Scientist: The site on adenosylmethionine decarboxylase from Alphaproteobacteria sets a tryptophan and other nonpolar side chains among arginines and acidic residues. How does a nanobody cover a greasy surface while accommodating the charges around it?

The target sequence is: MPPAQPQPLPAPGPAGVQLVIELRGGEGLDDAARIEQAFRDCVAACGARLLHLHTHRFSPQGVTGVAVLAESHITVHTWPEHGYAAFDIFMCGAADPWRAVPVLRRAFATEDVAVTELRRGPA

The starting nanobody is: QLQLVESGGGLVQAGGSMRLSCAASGFINIQSAGWHRQAPGKQRELVAKIVEDLTFYDDSVKGRFTISRDNTKNTVYLQMNSLKVEDTAVYYCAAHTLDDGPMYEYWGQGTQVTVSS

Predicted complex (target, then binder):
């Protein structure tokens, strides 16, 4: 017989959490396959479910990408010439987008990751 | 499964200190934990987050608040120093777990912190 579950508290916050992430000093930011793998690793770490993933390579360099999730999305645009990438991670439900931060640090070999959290929702 | 119980809240004078605790019961594999607060008439906001060995703080509390955890006691702490009247809020502990399956999000009941001048 499973133990009694505590009664859940009312949902206190908005529908979703968005992290705006400034990644600096990164490597591999022109490597679309590496970026796609980083998206998959982020989705797994955050407890989200990947639905679709697309990246586009620019000339002479740079990648933009989007991962569509059951819990919303992850986006990126990279400037490899500056070692810079702008990530946007928006998740709802039980997924935790903060879990992506250590994944991105490892995937792009940098400690310089600045994060701003925005809470979003219809109310 | 996981139950979070906050403690340590109460009334404190401005400039004072207070330590909040969030004890997790049950089987524990916390992937991340955080403290949030909600002042009257405002939306709930993240105060501090800990993920692995990384800590993050809202700008309004940097240098004054410290999040930590003790995995041997399954407890997450928020040390609050140099408290201000604007820190008055209900403080909520949140944690996420991942046990080779779906991510689970848990919240405590909240504990009131009131800072008087």
């Amino acid at each position: 017989m499973p133990p009694a579950q505590p009664q859940p508290l009312p949902a206190p916050g908005p529908a979703g959490v968005q992290l705006v992430i400034e990644l600096r000093g990164g490597e591999g930011l022109d490597d679309a396959a590496r970026i796609e793998q980083a998206f998959r690793d982020c989705v797994a770490a955050c407890g989200a479910r990947l639905l679709h993933l697309h990246t586009h390579r620019f000339s002479p360099q740079g990648v933009t990408g989007v991962a569509v999730l059951a819990e919303s999305h992850i986006t990126v645009h990279t400037w490899p010439e500056h070692g810079y990438a702008a990530f946007d991670i928006f998740m709802c439900g039980a997924a935790d987008p903060w879990r992506a931060v250590p994944v991105l640090r490892r995937a792009f070999a940098t400690e310089d990751v600045a994060v701003t959290e925005l809470r979003r929702g219809p109310a | 499964q996981l139950q979070l119980v906050e403690s340590g809240g109460g009334l404190v004078q401005a400039g004072g200190s207070m330590r909040l605790s969030c004890a997790a019961s049950g089987f524990i594999n916390i992937q991340s934990a955080g403290w949030h607060r909600q002042a009257p008439g405002k939306q709930r906001e993240l105060v501090a987050k800990i993920v692995e060995d990384l800590t993050f703080y809202d700008d309004s509390v940097k240098g004054r608040f410290t999040i930590s955890r003790d995995n041997t006691k399954n407890t997450v702490y928020l040390q609050m120093n140099s408290l201000k009247v604007e820190d008055t809020a209900v403080y909520y502990c949140a944690a996420h777990t991942l046990d080779d399956g779906p991510m689970y999000e848990y919240w405590g009941q909240g504990t009131q912190v009131t800072v008087s001048s």

Colleague: All the structures and outcomes here are computed, and none comes from an assay. Numbering runs sequentially along each chain, without an antibody scheme. At the start, the binder's CDR2 residues Val51, Leu54 and Phe56 cover target Trp98, Val101 and Pro102. Binder Glu52 pairs with target Arg99 and Arg106, while binder Ser32, Lys49 and His96 surround target Asp96.

Scientist: With binder Val51 to Thr, Leu54 to Asp and Phe56 to Asn, is binding tighter or looser?

Colleague: Far looser, the predictions say. The original trio rests against target Trp98, Arg99, Val101, Pro102 and Arg105, and the variant has no reliable pose. Polar replacements probably suit this largely nonpolar patch poorly, though no single swap can be blamed.

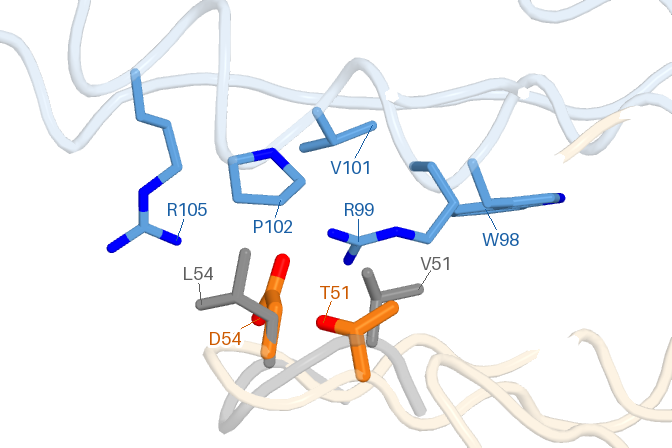
Val51 to Thr and Leu54 to Asp are overlaid on the earlier pose near target Trp98, Pro102 and Arg105, with old side chains gray, new ones orange and target residues blue. Throughout, dashed lines are the polar contacts of just the one model drawn; some don't hold up in repeat predictions, and the text doesn't count them.

Scientist: Compare Gln31 to Trp, in CDR1, with the starting design. Which binds more tightly?

Colleague: The starting design, by a wide predicted margin. Gln31 lies against target Arg99, and with Trp the binder cannot be placed with confidence. An indole can stack on arginine, but may be too bulky here.

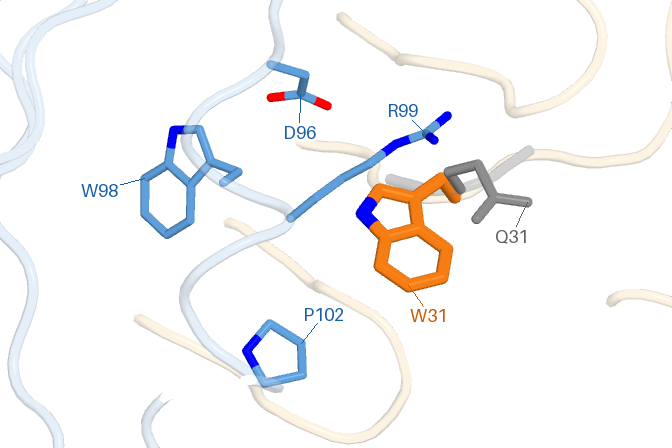
Gln31 to Trp is shown with target Asp96, Trp98, Arg99 and Pro102.

Scientist: Is a variant with Glu52 to Asp, Asp53 to Gly and His96 to Tyr likely to gain or lose affinity?

Colleague: It is expected to lose a great deal, and no dependable pose emerges. Glu52 starts with two salt bridges, His96 in CDR3 hydrogen-bonds to target Asp96, and Asp53 has no stable contact. Disturbed polar contacts or a floppier CDR2 could be responsible.

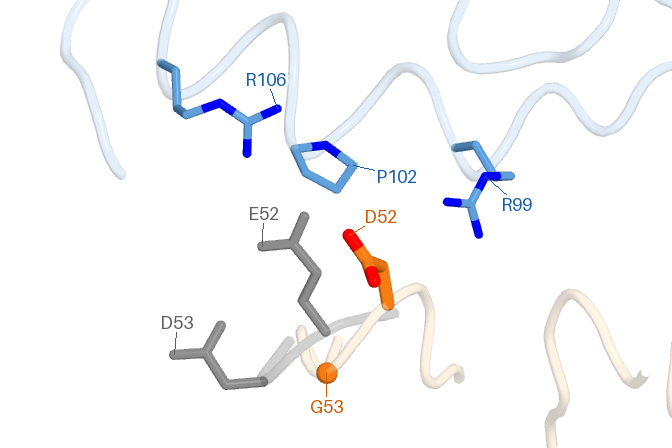
Glu52 to Asp and Asp53 to Gly are shown with target Arg99, Pro102 and Arg106.

Scientist: Would Glu52 to Gln alone outcompete the starting design?

Colleague: No, it is predicted to lose badly, with no clear binding arrangement. Gln is about the size of Glu but cannot form salt bridges with target Arg99 and Arg106, which suggests that the negative charge matters.

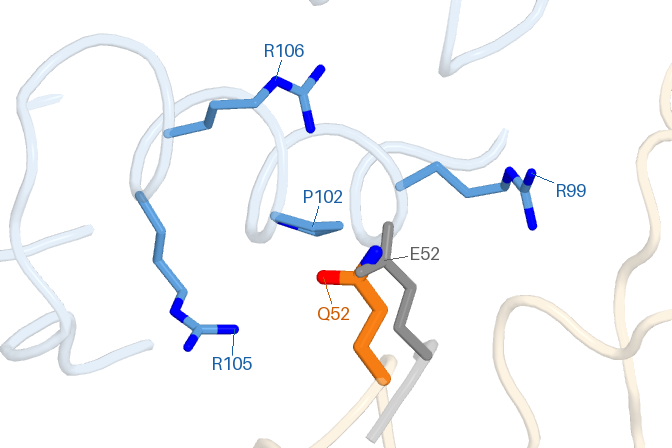
Glu52 to Gln is shown with target Arg99, Pro102, Arg105 and Arg106.

Scientist: Briefly, what do Lys49 to Met, His96 to Met and Leu98 to Tyr do to binding?

Colleague: They severely impair predicted binding and leave the pose uncertain. Binder Lys49 and His96 make a salt bridge and a hydrogen bond to target Asp96, while binder Leu98 grazes target Ala44. Methionines may leave that carboxylate short of partners, but the three swaps cannot be separated.

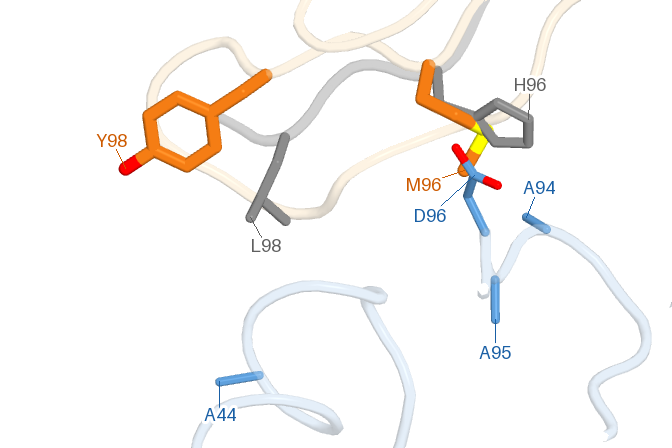
His96 to Met and Leu98 to Tyr are overlaid on the earlier pose near target Ala44 and Asp96.

Scientist: Does Tyr104 to Asp, in CDR3, make binding tighter or looser?

Colleague: Tighter in the predictions, so this becomes the best design so far. Tyr104 has no lasting contact, and Asp only brushes target Gly93 and Ala94. The binder shifts, however: its Phe56 reaches target Val115, and its Glu105 forms a salt bridge with target Arg119. It gives up the Lys49 salt bridge and His96 hydrogen bond to target Asp96, and Met103 leaves target Gly47. The benefit may therefore be indirect.

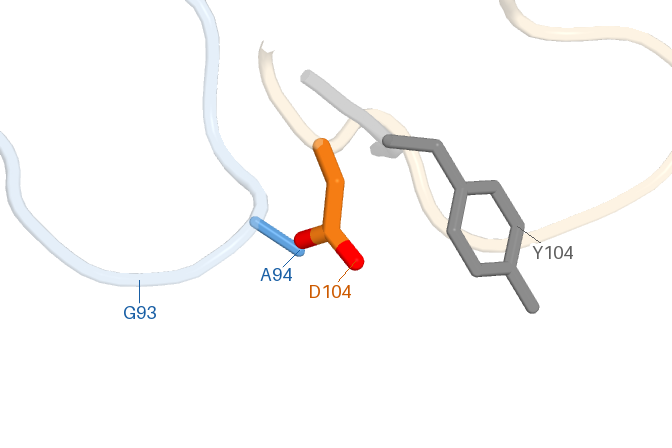
Tyr104 to Asp is shown near target Gly93 and Ala94, with the old binder overlaid on the new pose.

Scientist: Which binds more tightly, Phe56 to Met or the best design so far?

Colleague: The best design so far, by a large computed margin. Phe56 nestles against target Trp98, Val101 and Val115, whereas the Met variant has no trustworthy pose. A flexible nonpolar chain seems a poor substitute for the flat ring.

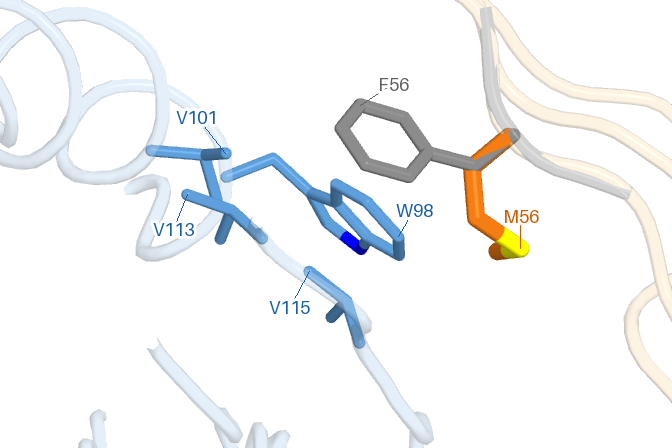
Phe56 to Met is overlaid on the earlier pose near target Trp98, Val101 and Val115.

Scientist: Assess Glu52 to Ala, His96 to Tyr and Glu105 to Ala together. Is affinity gained or lost?

Colleague: A heavy loss is predicted, with no settled pose. The alanines remove the carboxylates that pair with target Arg106 and Arg119, and Tyr replaces a smaller ring resting on target Asp96. Any of these could contribute.

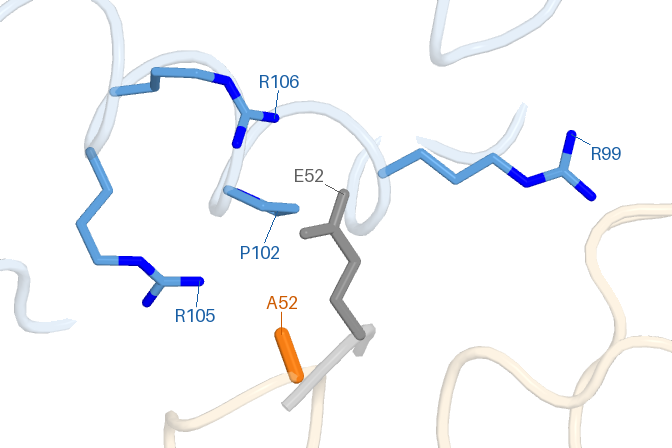
Glu52 to Ala is shown with target Arg99, Pro102, Arg105 and Arg106.

Scientist: Would Glu52 to Met, Phe56 to Trp and Asp104 to His outcompete the best design so far?

Colleague: No, that variant is expected to fall far behind, and its placement is unresolved. It removes the charge facing target Arg106, enlarges the ring against target Trp98 and changes a residue skimming target Gly93 and Ala94. Each swap's share is unknown.

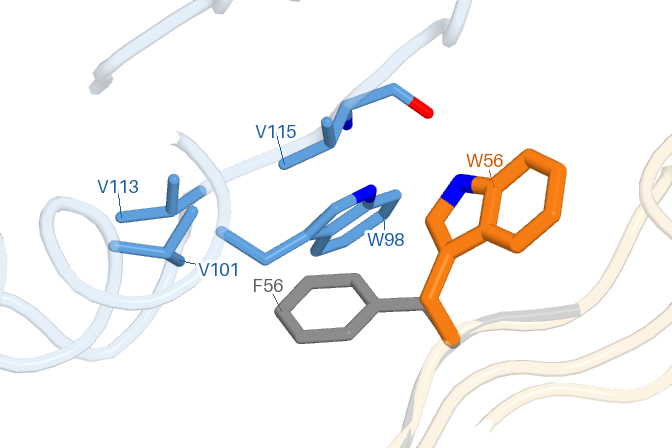
Phe56 to Trp is overlaid on the earlier pose near target Trp98, Val101 and Val115.

Scientist: In short, how do Ser32 to Lys, Glu52 to Trp and His96 to Tyr affect binding?

Colleague: They sharply impair modelled binding, and no convincing pose remains. Binder Ser32 hydrogen-bonds to target Asp96, binder His96 leans on that same residue, and Glu52 pairs with target Arg106. All three replacements are larger, so crowding may compound the lost salt bridge.

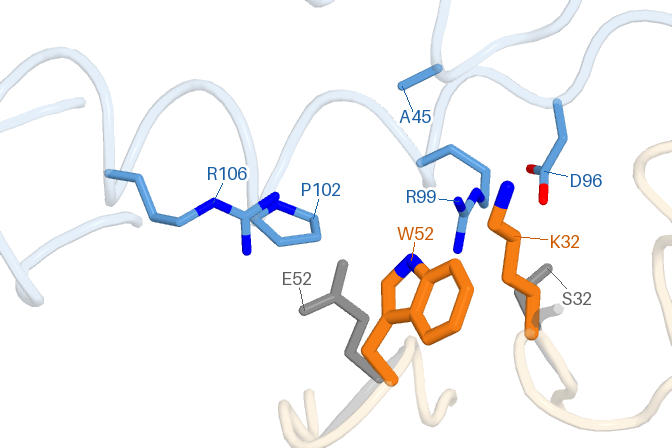
Glu52 to Trp and Ser32 to Lys are overlaid on the earlier pose near target Asp96, Arg99 and Arg106.

Scientist: Does Asp104 to Glu bind more tightly or more loosely?

Colleague: More tightly, as modelled, and Glu104 is carried forward. Asp grazes target Gly93 and Ala94, and Glu only Ala94, which explains little. Elsewhere, binder His96 regains its hydrogen bond to target Asp96, and the backbone of binder Leu98 gains one to target Arg99. The longer side chain may let CDR3 settle differently.

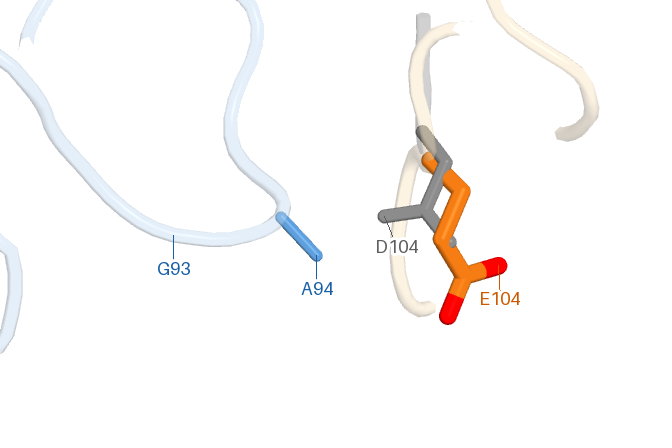
Asp104 to Glu is shown with target Gly93 and Ala94.

Scientist: Compare Phe56 to Trp alone with the best design so far. Which holds more tightly?

Colleague: The Phe design is predicted to, so it stays. Trp keeps contact with target Trp98 and hydrogen-bonds to the backbone of target Val115, but loses the packing against Val101 and Val115. The pose shifts, restoring the Lys49 salt bridge while costing CDR3 its hydrogen bonds to target Ala94 and Arg99. The larger ring apparently fits less well.

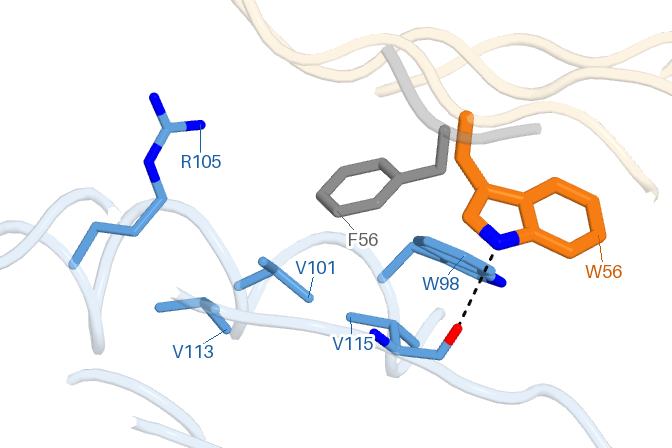
Phe56 to Trp is shown with target Trp98, Val101 and Val115.

Scientist: Is Glu52 to Asp, by itself, likely to gain or lose affinity?

Colleague: Likely neither; predicted affinity holds, and the swap is not adopted. Glu touches target Pro102 and pairs with target Arg106, while Asp pairs with target Arg99. The pose moves, and binder Leu98 loses its backbone hydrogen bond. Either arginine seems an adequate partner.

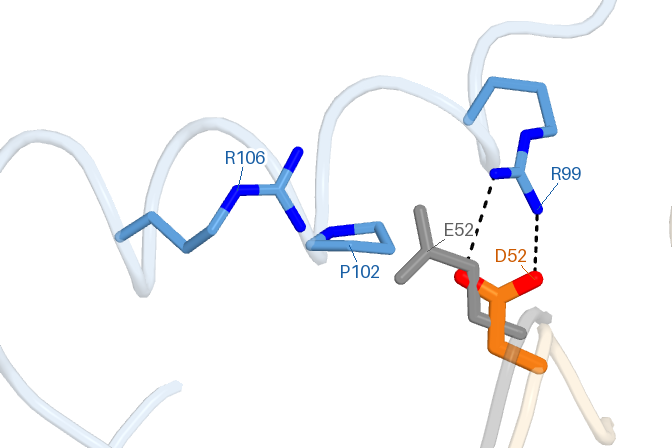
Glu52 to Asp is shown with target Arg99, Pro102 and Arg106.

Scientist: Would binder Val51 to Leu, Asp99 to Leu and Tyr106 to Trp outcompete the best design so far?

Colleague: No, the variant is predicted to lose by a lot. Leu51 adds target Arg99 to its contacts. In CDR3, Leu99 loses a faint contact with that arginine, and Trp106 merely brushes target Gln7 where Tyr rests on target Pro8. The shifted binder gains salt bridges through Lys49 and Glu52, but loses the His96 and Leu98 hydrogen bonds and Phe56's contact with target Val115. Those losses may outweigh the gains.

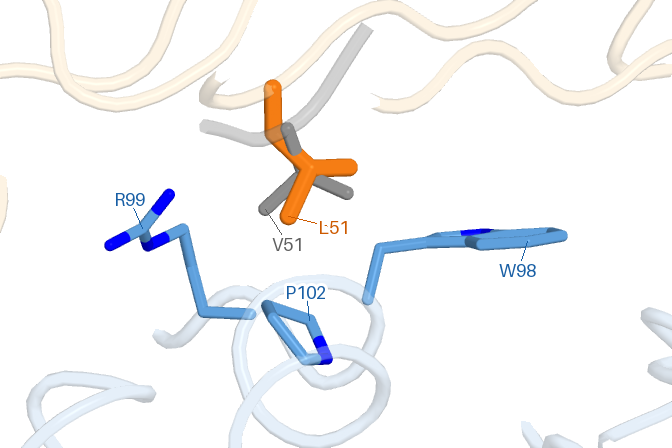
Val51 to Leu is shown with target Trp98, Arg99 and Pro102.

Scientist: Briefly, what about binder Glu52 to Asp, Asp99 to Tyr and Pro102 to Glu?

Colleague: They improve predicted binding, and all three are kept. Asp52 pairs with target Arg99 instead of Arg106. The two CDR3 positions go from glancing contacts to none that persist. Binder Gln31 now engages target Arg99, and His96 moves its hydrogen bond to the backbone of target Ala95, while Leu98's hydrogen bond and Met103's contact with target Cys46 disappear. Since Asp52 alone is neutral, the CDR3 swaps or the combination probably help, perhaps through loop shape.

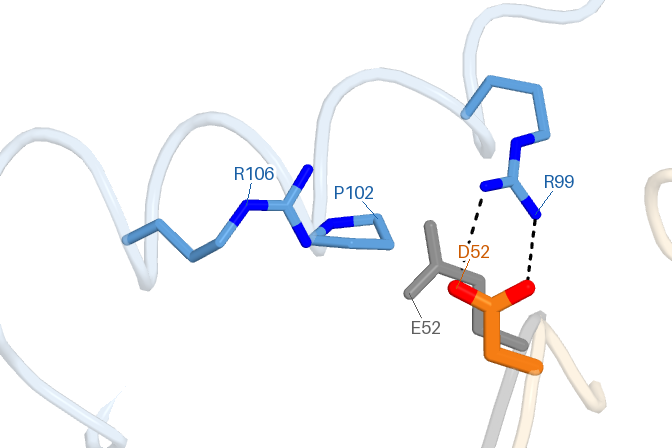
Glu52 to Asp is shown with target Arg99, Pro102 and Arg106.

Scientist: Is binding tighter or looser with Glu104 to Leu?

Colleague: Neither; it is computed to bind about as well, and Glu stays. Both graze target Ala94, and Leu also brushes target Pro2. Binder His96 and Met103 lose their contacts with target Ala95 at no evident cost. A negative charge at binder position 104 thus seems dispensable here.

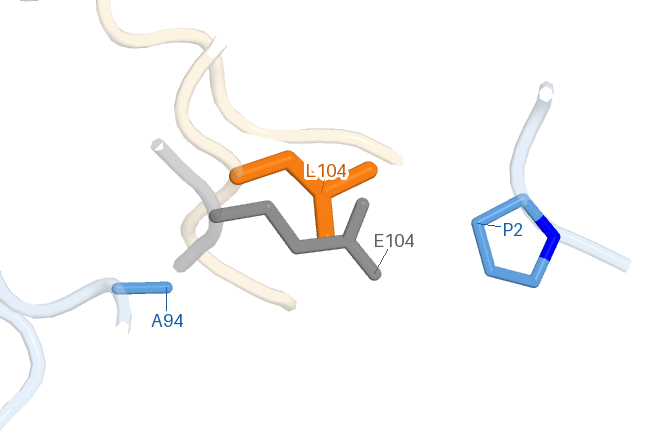
Glu104 to Leu is shown with target Pro2 and Ala94.

Scientist: Which binds more tightly, Glu105 to Gln or the best design so far?

Colleague: The best design so far, according to the predictions. Glu105 forms a salt bridge with target Arg119, whereas Gln only skims target Ala94. Binder Gln1 and Met103 pick up some packing, but hydrogen bonds from binder His36 to target Glu117 and binder His96 to target Ala95 vanish. The charge probably helps anchor this side of the interface.

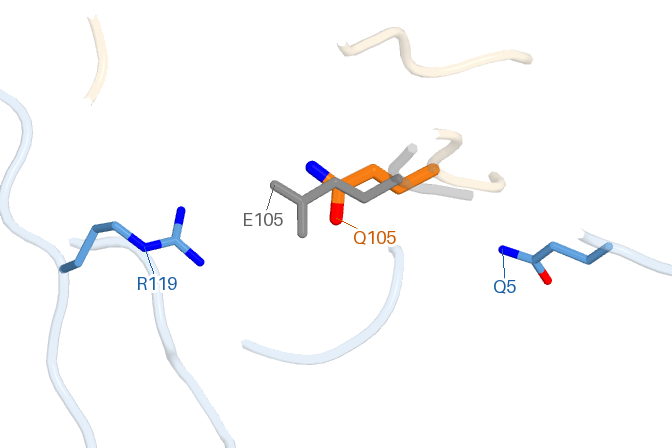
Glu105 to Gln is shown with target Gln5 and Arg119.

Scientist: Is Phe56 to Gly likely to gain or lose affinity?

Colleague: It is expected to lose a great deal, so Phe stays. Packing against target Trp98, Val101 and Val115 dwindles to a light touch on Trp98. Binder Leu54 takes up some of that surface and Lys49 regains its salt bridge, but the His36 and His96 hydrogen bonds are lost. Neighbours apparently cannot replace the ring.

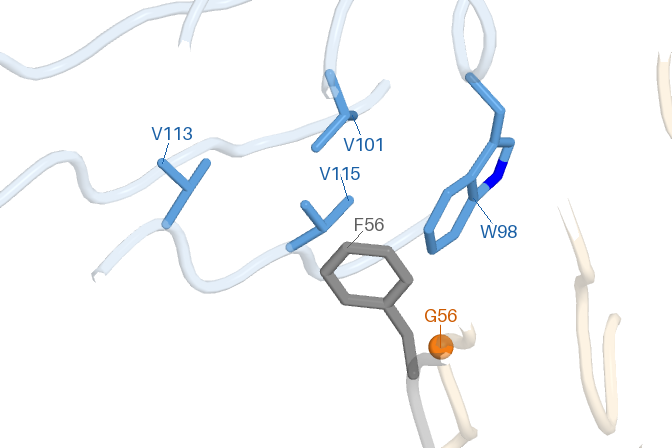
Phe56 to Gly is shown with target Trp98, Val101 and Val115.

Scientist: Which design is best overall?

Colleague: The one carrying Glu52 to Asp, Asp99 to Tyr, Pro102 to Glu and Tyr104 to Glu. It is predicted to bind far better than the start, with a confidently modelled interface.

Its sequence is: QLQLVESGGGLVQAGGSMRLSCAASGFINIQSAGWHRQAPGKQRELVAKIVDDLTFYDDSVKGRFTISRDNTKNTVYLQMNSLKVEDTAVYYCAAHTLYDGEMEEYWGQGTQVTVSS

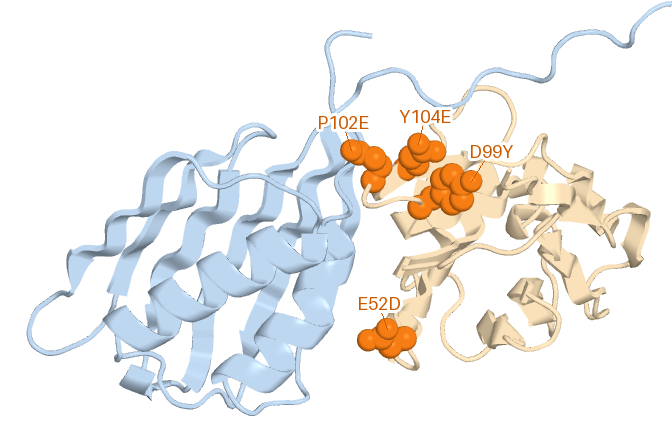
The whole final complex shows the target in pale blue and the binder in pale orange, with side chains that differ from the start as orange spheres.

Scientist: So what does this target want from a binder?

Colleague: The predictions favor a nonpolar CDR2 patch, with binder Val51, Leu54 and Phe56 covering target Trp98, Val101, Pro102 and Val115. The evidence is clearest at position 56, where Phe beats Met, Trp and Gly. They also favor two acidic anchors on the binder: Asp or Glu at 52 for target Arg99 or Arg106, and Glu at 105 for target Arg119.

Binder Ser32 and His96 seem worth keeping beside target Asp96, though their swaps come only in combinations. CDR3 positions with little contact can matter too: at 104, Glu beats Asp, Asp beats Tyr, and Leu roughly matches Glu. On the binder, the predictions argue against neutralizing either anchor, putting Trp at 31, making the nonpolar patch polar or replacing the Phe56 ring.